Let us begin with a tyrosine. It sat at the start of a helix in our target, a DUF1653 domain-containing protein from an unclassified Synechococcus, and that helix, with the neighbouring strands and loops, formed the site for an antibody Fv. Every structure and every effect on binding here was computed rather than measured.

The target was: MTDNDPQFQSHPEQGCIGWLVNTNRHQVVHYRPDPAPENAGWVLIRTYHYNPPRPPEPLNHRRVPYEDAIQTWTMMLKSGWRPCRAPAR

The starting antibody was: VH: QVQLVQSGAEVKKPGSSVKVSCKASGGDFNIDSTHWVRQAPGQGLEWIGRIVPLLDITNYNQKFKGRATITADKSTSTAYMELSSLRSEDTAVYYCARYLFKKKKGLTYWGQGTLVTVSS VL: QIQLTQSPSSLSASVGDRVTITCSASSSVKYLYWYQQKPGKAPKAWIYYASNLHSGVPSRFSGSGSGTDYTLTISSLQPEDFATYYCQQSRSGIYTFGGGTKVEIK

Co-folded model of the target and the binder:
């Protein structure tokens, strides 16, 4: 993972921003704004098993208000998670 | 101590676009939200939209959806608001304002405002 | 799509008067804020969460209310209080301002 900037701007596909990895836990997590208009202000948080070179495998997902997402992101950075690029699929 | 400095006044013709910048210092640009609010002469405040740069989260007033685009450049701590298909009714002072995520006390810091005049 | 209606739209009052401004929401709001704006200046954050004064706001100002009905009160109007006051709500990242109440000297 060579892209460590959590402040990364939107890419052509909006779902490419907001990845965190914890290699000791074999997990990668993706934060994405909920695309549905009725869910404005919500963030989708998806957790994957991370065992490269195998593709990431889904473990769970949840939807939280954006304030909770930012809080969780901040806590995860303090807990051994670091920004990464979207893992290969 | 947050400071917001906006780009200068603009005169535009109907049908064109304008892009206003808002350069921030202080606070945490990426987790704070930057809002755009306009005020036509003699009128009240009208919220246009906002961005949270960390996760590229944007929300818009439905009145401006399709015409307003809010972006941010994290490397320069600068937010932008672009309004397209301008009409004379879009003549207003355009403010950027900052919501500090850690404080959560509303729009605490405001830019100096940018006058956009739309005339034929 | 919460709408905020402020009343009155303007008022004239004398120094020392008690002034009350109302803000009514079309549905229950969670966070209600007040801003003061003087001519030619950007708005200033004034009251947050209906009743908490921002730093530097004189104690003659107070806010109250919940649900759909909120008020801003100036207990003894001073010359520097002539301004327009706006209420504002936010929910799920969508902000709405009231139409404003202009306070003028009689």
């Amino acid at each position: 993972m060579t892209d460590n900037d959590p402040q990364f701007q939107s890419h052509p596909e909006q779902g490419c921003i907001g990845w965190l990895v914890n290699t000791n836990r074999h997990q990668v997590v993706h934060y994405r704004p909920d695309p549905a208009p009725e869910n404005a202000g919500w963030v989708l948080i998806r957790t994957y098993h991370y065992n490269p070179p195998r593709p990431p495998e889904p473990l769970n997902h949840r939807r939280v208000p954006y304030e909770d997402a930012i809080q969780t992101w901040t806590m995860m950075l303090k807990s051994g998670w670091r920004p990464c690029r979207a893992p290969a699929r | 101590q947050v400071q917001l400095v906006q780009s200068g006044a603009e005169v535009k013709k109907p049908g064109s676009s304008v892009k206003v910048s808002c350069k921030a210092s202080g606070g945490d640009f990426n987790i704070d939200s930057t809002h755009w609010v306009r005020q036509a002469p003699g009128q009240g405040l009208e919220w246009i939209g906002r961005i949270v740069p960390l996760l590229d989260i944007t929300n818009y007033n439905q009145k401006f959806k399709g015409r307003a685009t809010i972006t941010a450049d994290k490397s320069t701590s600068t937010a932008y608001m672009e309004l397209s298909s301008l009409r004379s009714e879009d003549t207003a002072v355009y403010y950027c304002a900052r919501y500090l995520f850690k404080k959560k006390k509303g729009l605490t810091y405001w830019g100096q405002g940018t006058l956009v005049t739309v005339s034929s | 799509q919460i709408q905020l209606t402020q009343s009155p739209s303007s008022l004239s009052a004398s120094v020392g008067d008690r002034v009350t401004i109302t803000c009514s929401a079309s549905s229950s709001v969670k966070y209600l804020y007040w801003y003061q704006q003087k001519p030619g200046k950007a708005p200033k954050a004034w009251i947050y969460y209906a009743s908490n004064l921002h730093s530097g706001v004189p104690s003659r100002f107070s806010g109250s209310g919940s649900g759909t009905d909120y008020t801003l009160t100036i207990s003894s109007l001073q010359p520097e209080d002539f301004a327009t006051y706006y209420c504002q709500q936010s929910r799920s990242g969508i902000y709405t301002f009231g139409g404003g109440t202009k306070v003028e000297i009689k």

I will call antibody residues heavy or light, numbered sequentially along each chain. At the outset, heavy CDR-H2 surrounded that tyrosine, target Tyr66, with Arg50, Val52 and Ile57, while its Leu54 and Leu55 reached target Trp73, Tyr31 and Val43. Heavy Ile31 and Phe101 lay against the helix.

The first design carried heavy Asn59Asp, and predicted binding after this edit was about the same. The CDR-H2 asparagine had grazed target Ala40 and Gly41 in a loop. Aspartate formed a hydrogen bond to the Gly41 backbone, but without evident benefit, so the starting antibody remained the parent sequence.

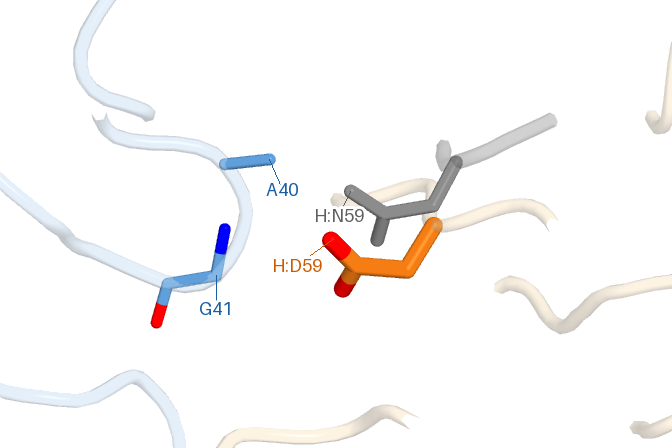
Heavy Asn59Asp is shown beside target Ala40 and Gly41, with the old side chain gray, the new one orange and the target's residues blue. Only one of the repeated predictions is pictured each time, with dashes for its possible hydrogen bonds; some don't hold up in repeat predictions, and the text doesn't count them.

Compared with the parent sequence, the design carrying heavy Leu54Ser/Asn59Gln showed a loss of predicted affinity. Heavy Leu54 had rested on target Trp73, and a small polar serine would plausibly cover that ring less well. But this design could not be placed reliably on the target, so neither edit could be singled out. Both were dropped.

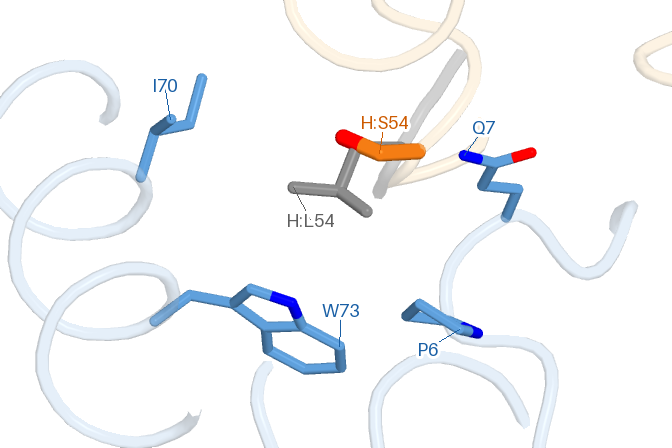
Heavy Leu54Ser is laid onto the earlier design's pose, near target Ile70 and Trp73.

When heavy Ile57Met/light Ser92Thr was introduced, modelled binding improved greatly. Heavy Ile57 had touched target Pro33 and Tyr66; methionine kept both and added Gly41 and Val43, perhaps because its longer, flexible chain could follow the surface. In CDR-L3, light Ser92 had brushed target Ala40, and threonine also brushed Gly41 and Trp42. The pose shifted too, and the credit belonged to the pair. This became the parent sequence.

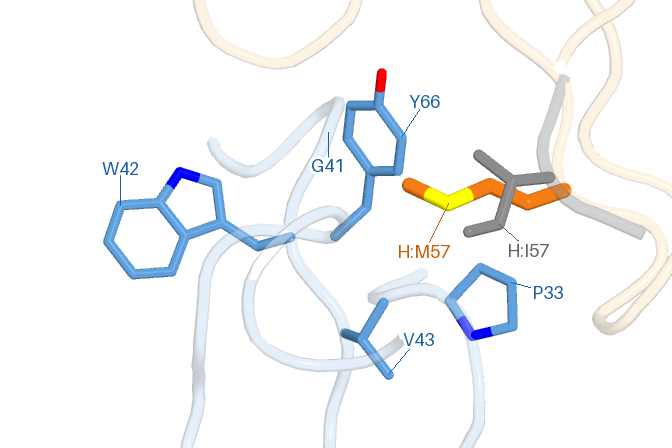
Heavy Ile57Met appears among target Pro33, Gly41, Trp42, Val43 and Tyr66.

After heavy Leu55Val/Tyr99Ala, computed binding was far weaker. Heavy Leu55 had leaned on target Tyr31, Pro33 and Val43, whereas the shorter valine only skimmed Ile17, Pro33 and Val43. In CDR-H3, alanine gave up the tyrosine's hydrogen bond to target Glu67. Heavy Met57 and Phe101 lost some packing as well. Either truncation could have been responsible, and neither was kept.

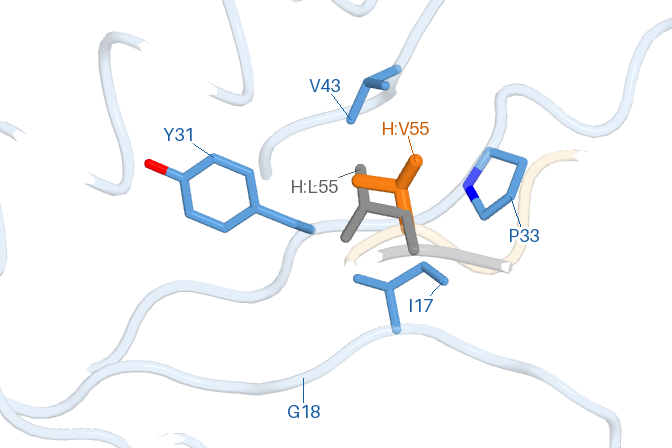
Heavy Leu55Val is drawn with target Ile17, Tyr31, Pro33 and Val43.

Against the parent sequence, the design carrying heavy Asn59Tyr/Phe101Ser showed a large loss of predicted affinity. The tyrosine made firmer contact with target Ala40 and Gly41, including a backbone hydrogen bond. However, heavy Phe101 in CDR-H3 had covered target Glu67, Ile70 and Gln71, and serine scarcely reached Ile70. Losing that ring was a plausible cause, although the pose also moved and the tyrosine could have contributed.

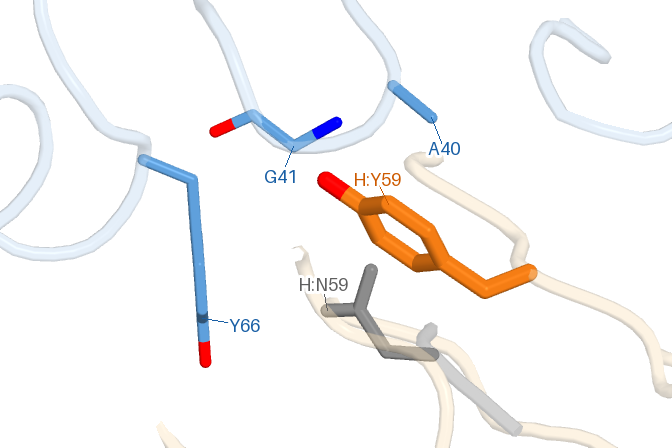
Heavy Asn59Tyr is seen with target Ala40, Gly41 and Tyr66.

With heavy Arg50Phe/Leu55Phe introduced, binding was predicted to improve. At heavy position 50, phenylalanine surrendered arginine's hydrogen bond to target Tyr66 but still lay against it. At heavy position 55, the larger ring kept target Tyr31 and exchanged Pro33 and Val43 for Ala69, Ile70 and Trp73, bridging strand and helix. Heavy Val52 gained target Ile70, while heavy Met57 lost target Val43. Aromatic rings apparently suited this hydrophobic surface, and the edits entered the parent sequence together.

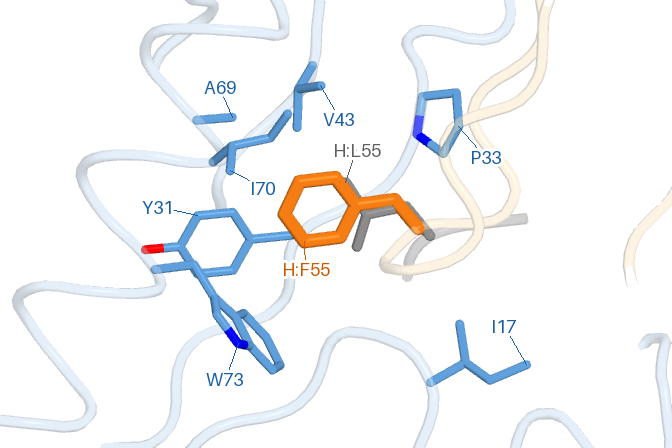
Heavy Leu55Phe is shown with target residues including Tyr31, Ala69, Ile70 and Trp73.

After heavy Ile31Met/Phe55Ile, expected binding was much weaker. Heavy Ile31, in CDR-H1, had shared target Ile70 with heavy Phe55. Isoleucine may have been too small to replace the bridging ring, but no trustworthy pose emerged to show the new contacts. The parent sequence stood.

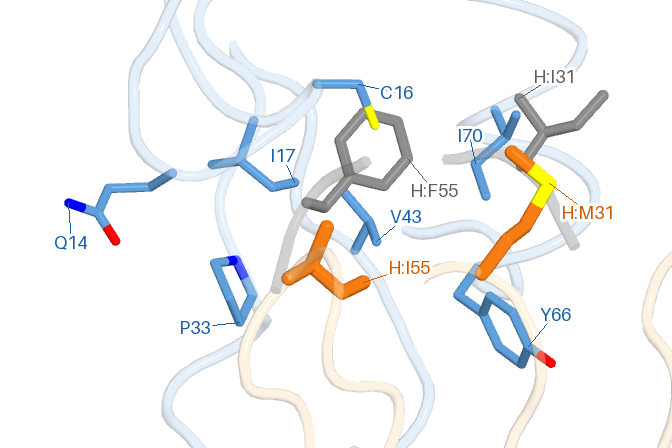
Heavy Ile31Met/Phe55Ile appears with target residues including Pro33, Val43, Tyr66 and Ile70.

Relative to the parent sequence, the design carrying heavy Ile31Asp/Tyr99Leu showed a steep drop in computed affinity. Aspartate put a charge beside hydrophobic target Ile70 and kept only faint contact, while leucine could not reproduce the hydrogen bond to target Glu67. Either might have hurt, and a new hydrogen bond from light Tyr95 to target Tyr66 did not compensate.

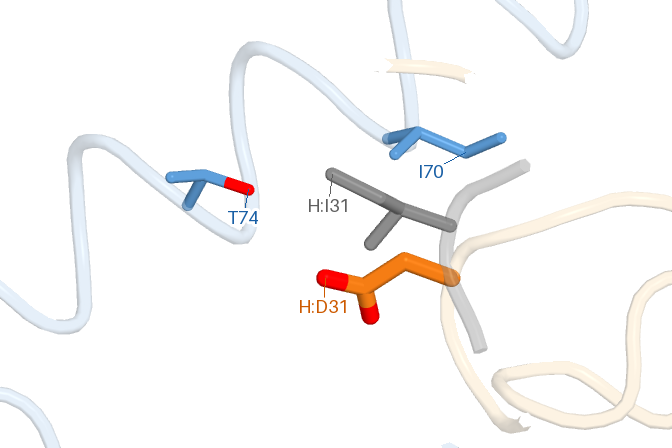
Heavy Ile31Asp is drawn beside target Ile70 and Thr74.

When heavy Asn59Asp was introduced again, now into the current parent sequence, modelled binding improved. A glancing contact with target Ala40 and Gly41 became packing against Ala40. Elsewhere, heavy Lys104 formed a salt bridge with target Glu67, heavy Tyr99 settled against that glutamate, and heavy Met57 reached target Trp42, although heavy Val52 let go of target Ile70. The same edit had been neutral earlier, so its value apparently depended on the surrounding residues. This time it was carried forward.

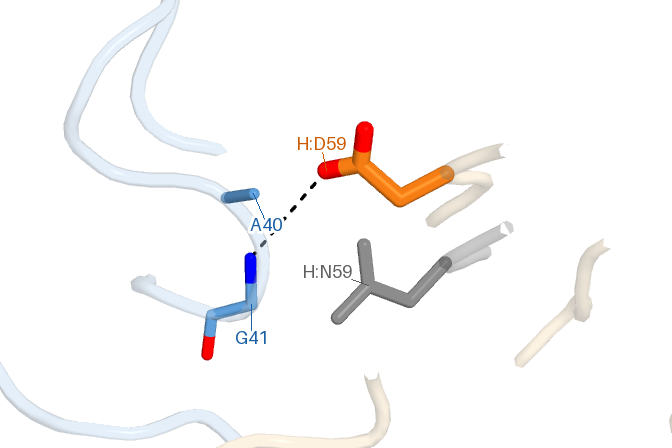
Heavy Asn59Asp is shown next to target Ala40 and Gly41.

After heavy Asp56Gly, predicted binding was weaker. This CDR-H2 aspartate had rested against target Ile17, and glycine merely grazed target Pro33. Removing the side chain probably cost useful packing and may also have loosened the loop, so the aspartate stayed.

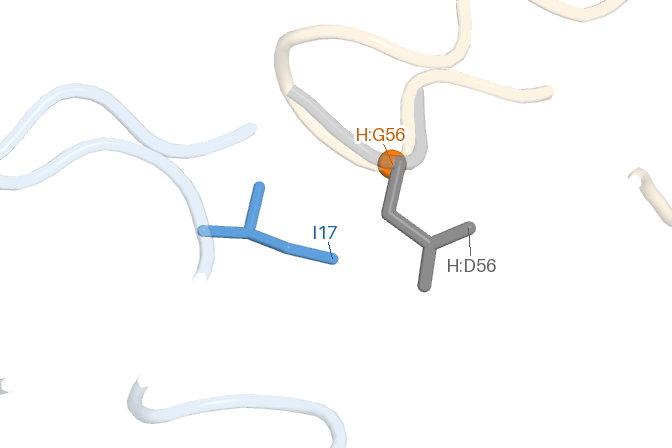
Heavy Asp56Gly is seen beside target Ile17.

Compared with the parent sequence, the design carrying heavy Tyr99Asn/light Thr92Ser showed a large loss of modelled affinity. Asparagine, though polar, was presumably too short to reach target Glu67, and the salt bridge from heavy Lys104 vanished too. Light Thr92 had by now acquired a hydrogen bond to the backbone of target Ala40; serine lost it while staying against Gly41. The two effects could not be separated.

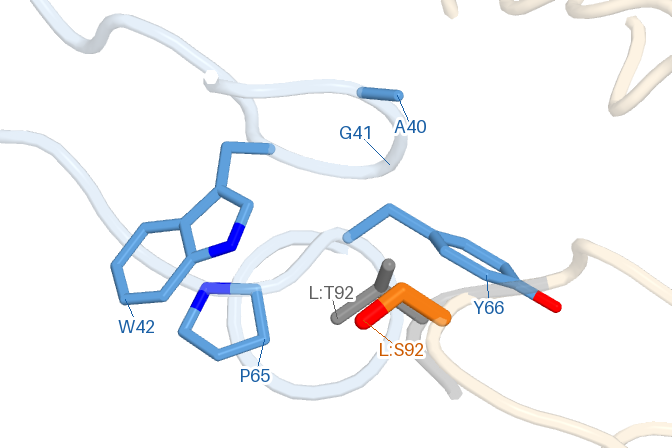
Light Thr92Ser appears with target Ala40, Gly41, Trp42, Pro65 and Tyr66.

With heavy Ile31Leu introduced, binding was expected to stay about the same. Leucine preserved the contact with target Ile70 and added Thr74, while heavy Leu54 also reached target Ile70. A similar hydrophobic side chain thus seemed acceptable, but the extra contacts brought no clear advantage, and the parent sequence kept isoleucine.

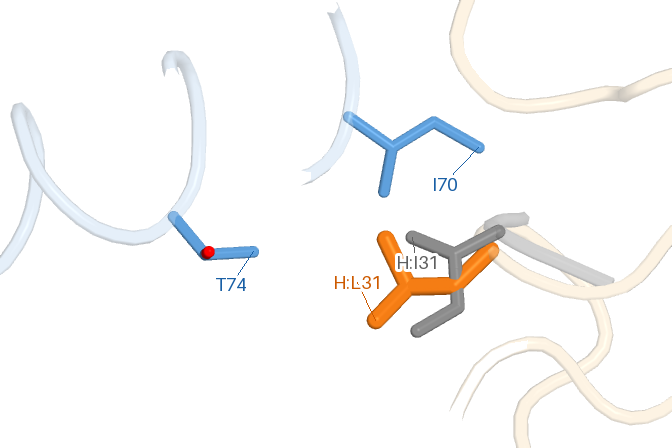
Heavy Ile31Leu is drawn with target Ile70 and Thr74.

After heavy Tyr99Phe, computed binding was weaker. This edit removed only a hydroxyl, yet the hydrogen bond to target Glu67 disappeared and the ring hardly met that residue. Also lost were the heavy Lys104 salt bridge, the light Thr92 hydrogen bond, and the contact of heavy Met57 with target Trp42. The hydroxyl therefore appeared to steady a wider network, and tyrosine stayed.

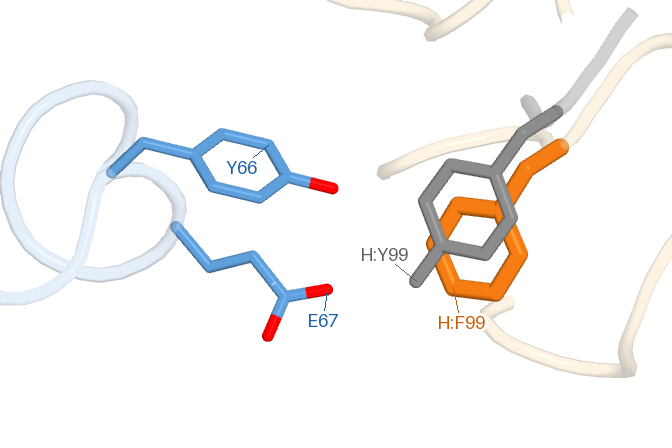
Heavy Tyr99Phe is shown near target Tyr66 and Glu67.

Against the parent sequence, the design carrying heavy Pro53Leu/light Ile94Thr showed a sharp fall in predicted affinity. Light Ile94, in CDR-L3, had covered target Ala40, whereas threonine made no lasting contact. Neither residue at heavy position 53 engaged the target steadily, though proline may have held CDR-H2 in shape. The heavy Lys104 salt bridge and light Thr92 hydrogen bond went again, and either edit could have been responsible.

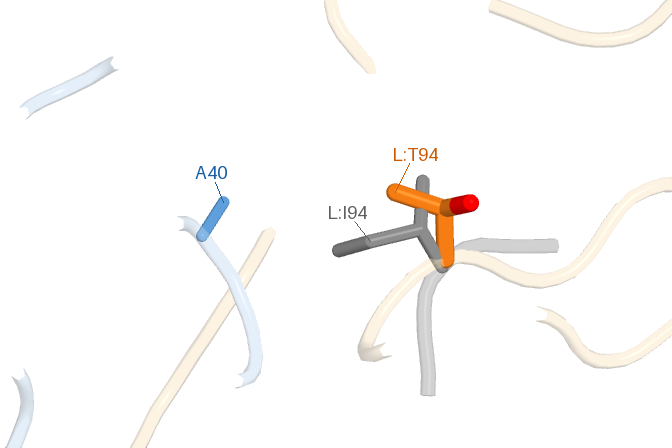
Light Ile94Thr is seen beside target Ala40.

When heavy Phe101Asn was introduced, modelled binding weakened greatly. Asparagine retained target Ile70 but abandoned Glu67 and Gln71, and light Thr92 and Ile94 lost their hold on target Ala40. Because this edit came alone, it suggested directly that the helix needed a broad nonpolar partner here.

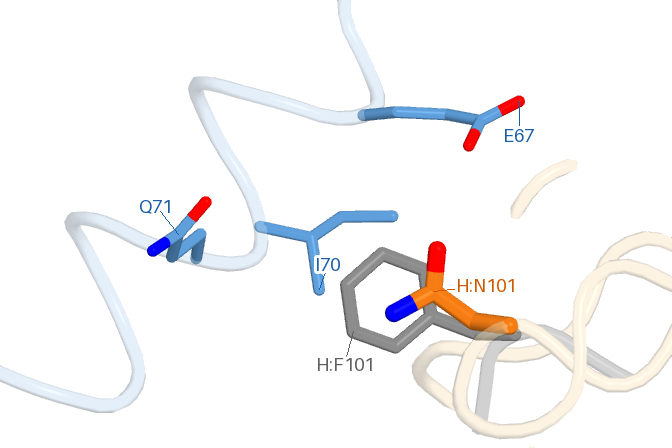
Heavy Phe101Asn appears with target Glu67, Ile70 and Gln71.

The best design overall thus carried heavy Arg50Phe/Leu55Phe/Ile57Met/Asn59Asp and light Ser92Thr, and it was predicted to bind far better than the start, with a confidently modelled interface.

Its sequence was: VH: QVQLVQSGAEVKKPGSSVKVSCKASGGDFNIDSTHWVRQAPGQGLEWIGFIVPLFDMTDYNQKFKGRATITADKSTSTAYMELSSLRSEDTAVYYCARYLFKKKKGLTYWGQGTLVTVSS VL: QIQLTQSPSSLSASVGDRVTITCSASSSVKYLYWYQQKPGKAPKAWIYYASNLHSGVPSRFSGSGSGTDYTLTISSLQPEDFATYYCQQSRTGIYTFGGGTKVEIK

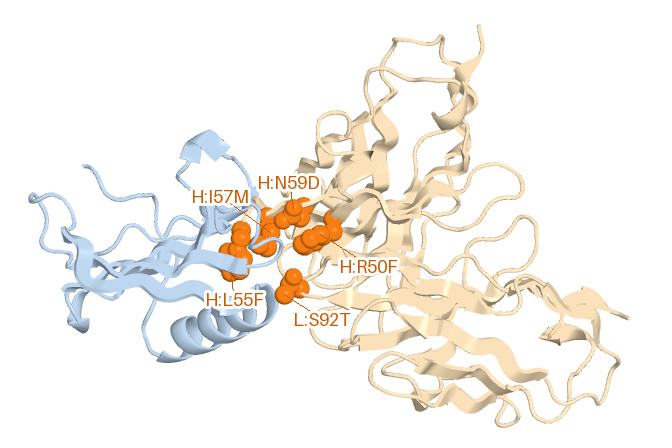
The whole final complex is shown with the target pale blue, the antibody pale orange and the side chains that differ from the start as orange spheres.

So what did this target want? The predictions favored hydrophobic cover over its helix and strands: heavy Phe50 and a flexible Met57 around target Tyr66, heavy Phe55 between target Tyr31 and Trp73, and heavy Phe101 plus isoleucine or leucine at heavy position 31 on target Ile70. The support for heavy positions 50, 55 and 57 came only from paired edits. At target Glu67, they favored the hydroxyl of heavy Tyr99, accompanied by heavy Lys104. At the loop around target Ala40, they favored light Thr92 and Ile94 and, once the other edits were present, heavy Asp59. What they counselled against was replacing heavy Tyr99, stripping heavy Asp56 to glycine, or trading the large hydrophobic side chains for smaller or polar ones.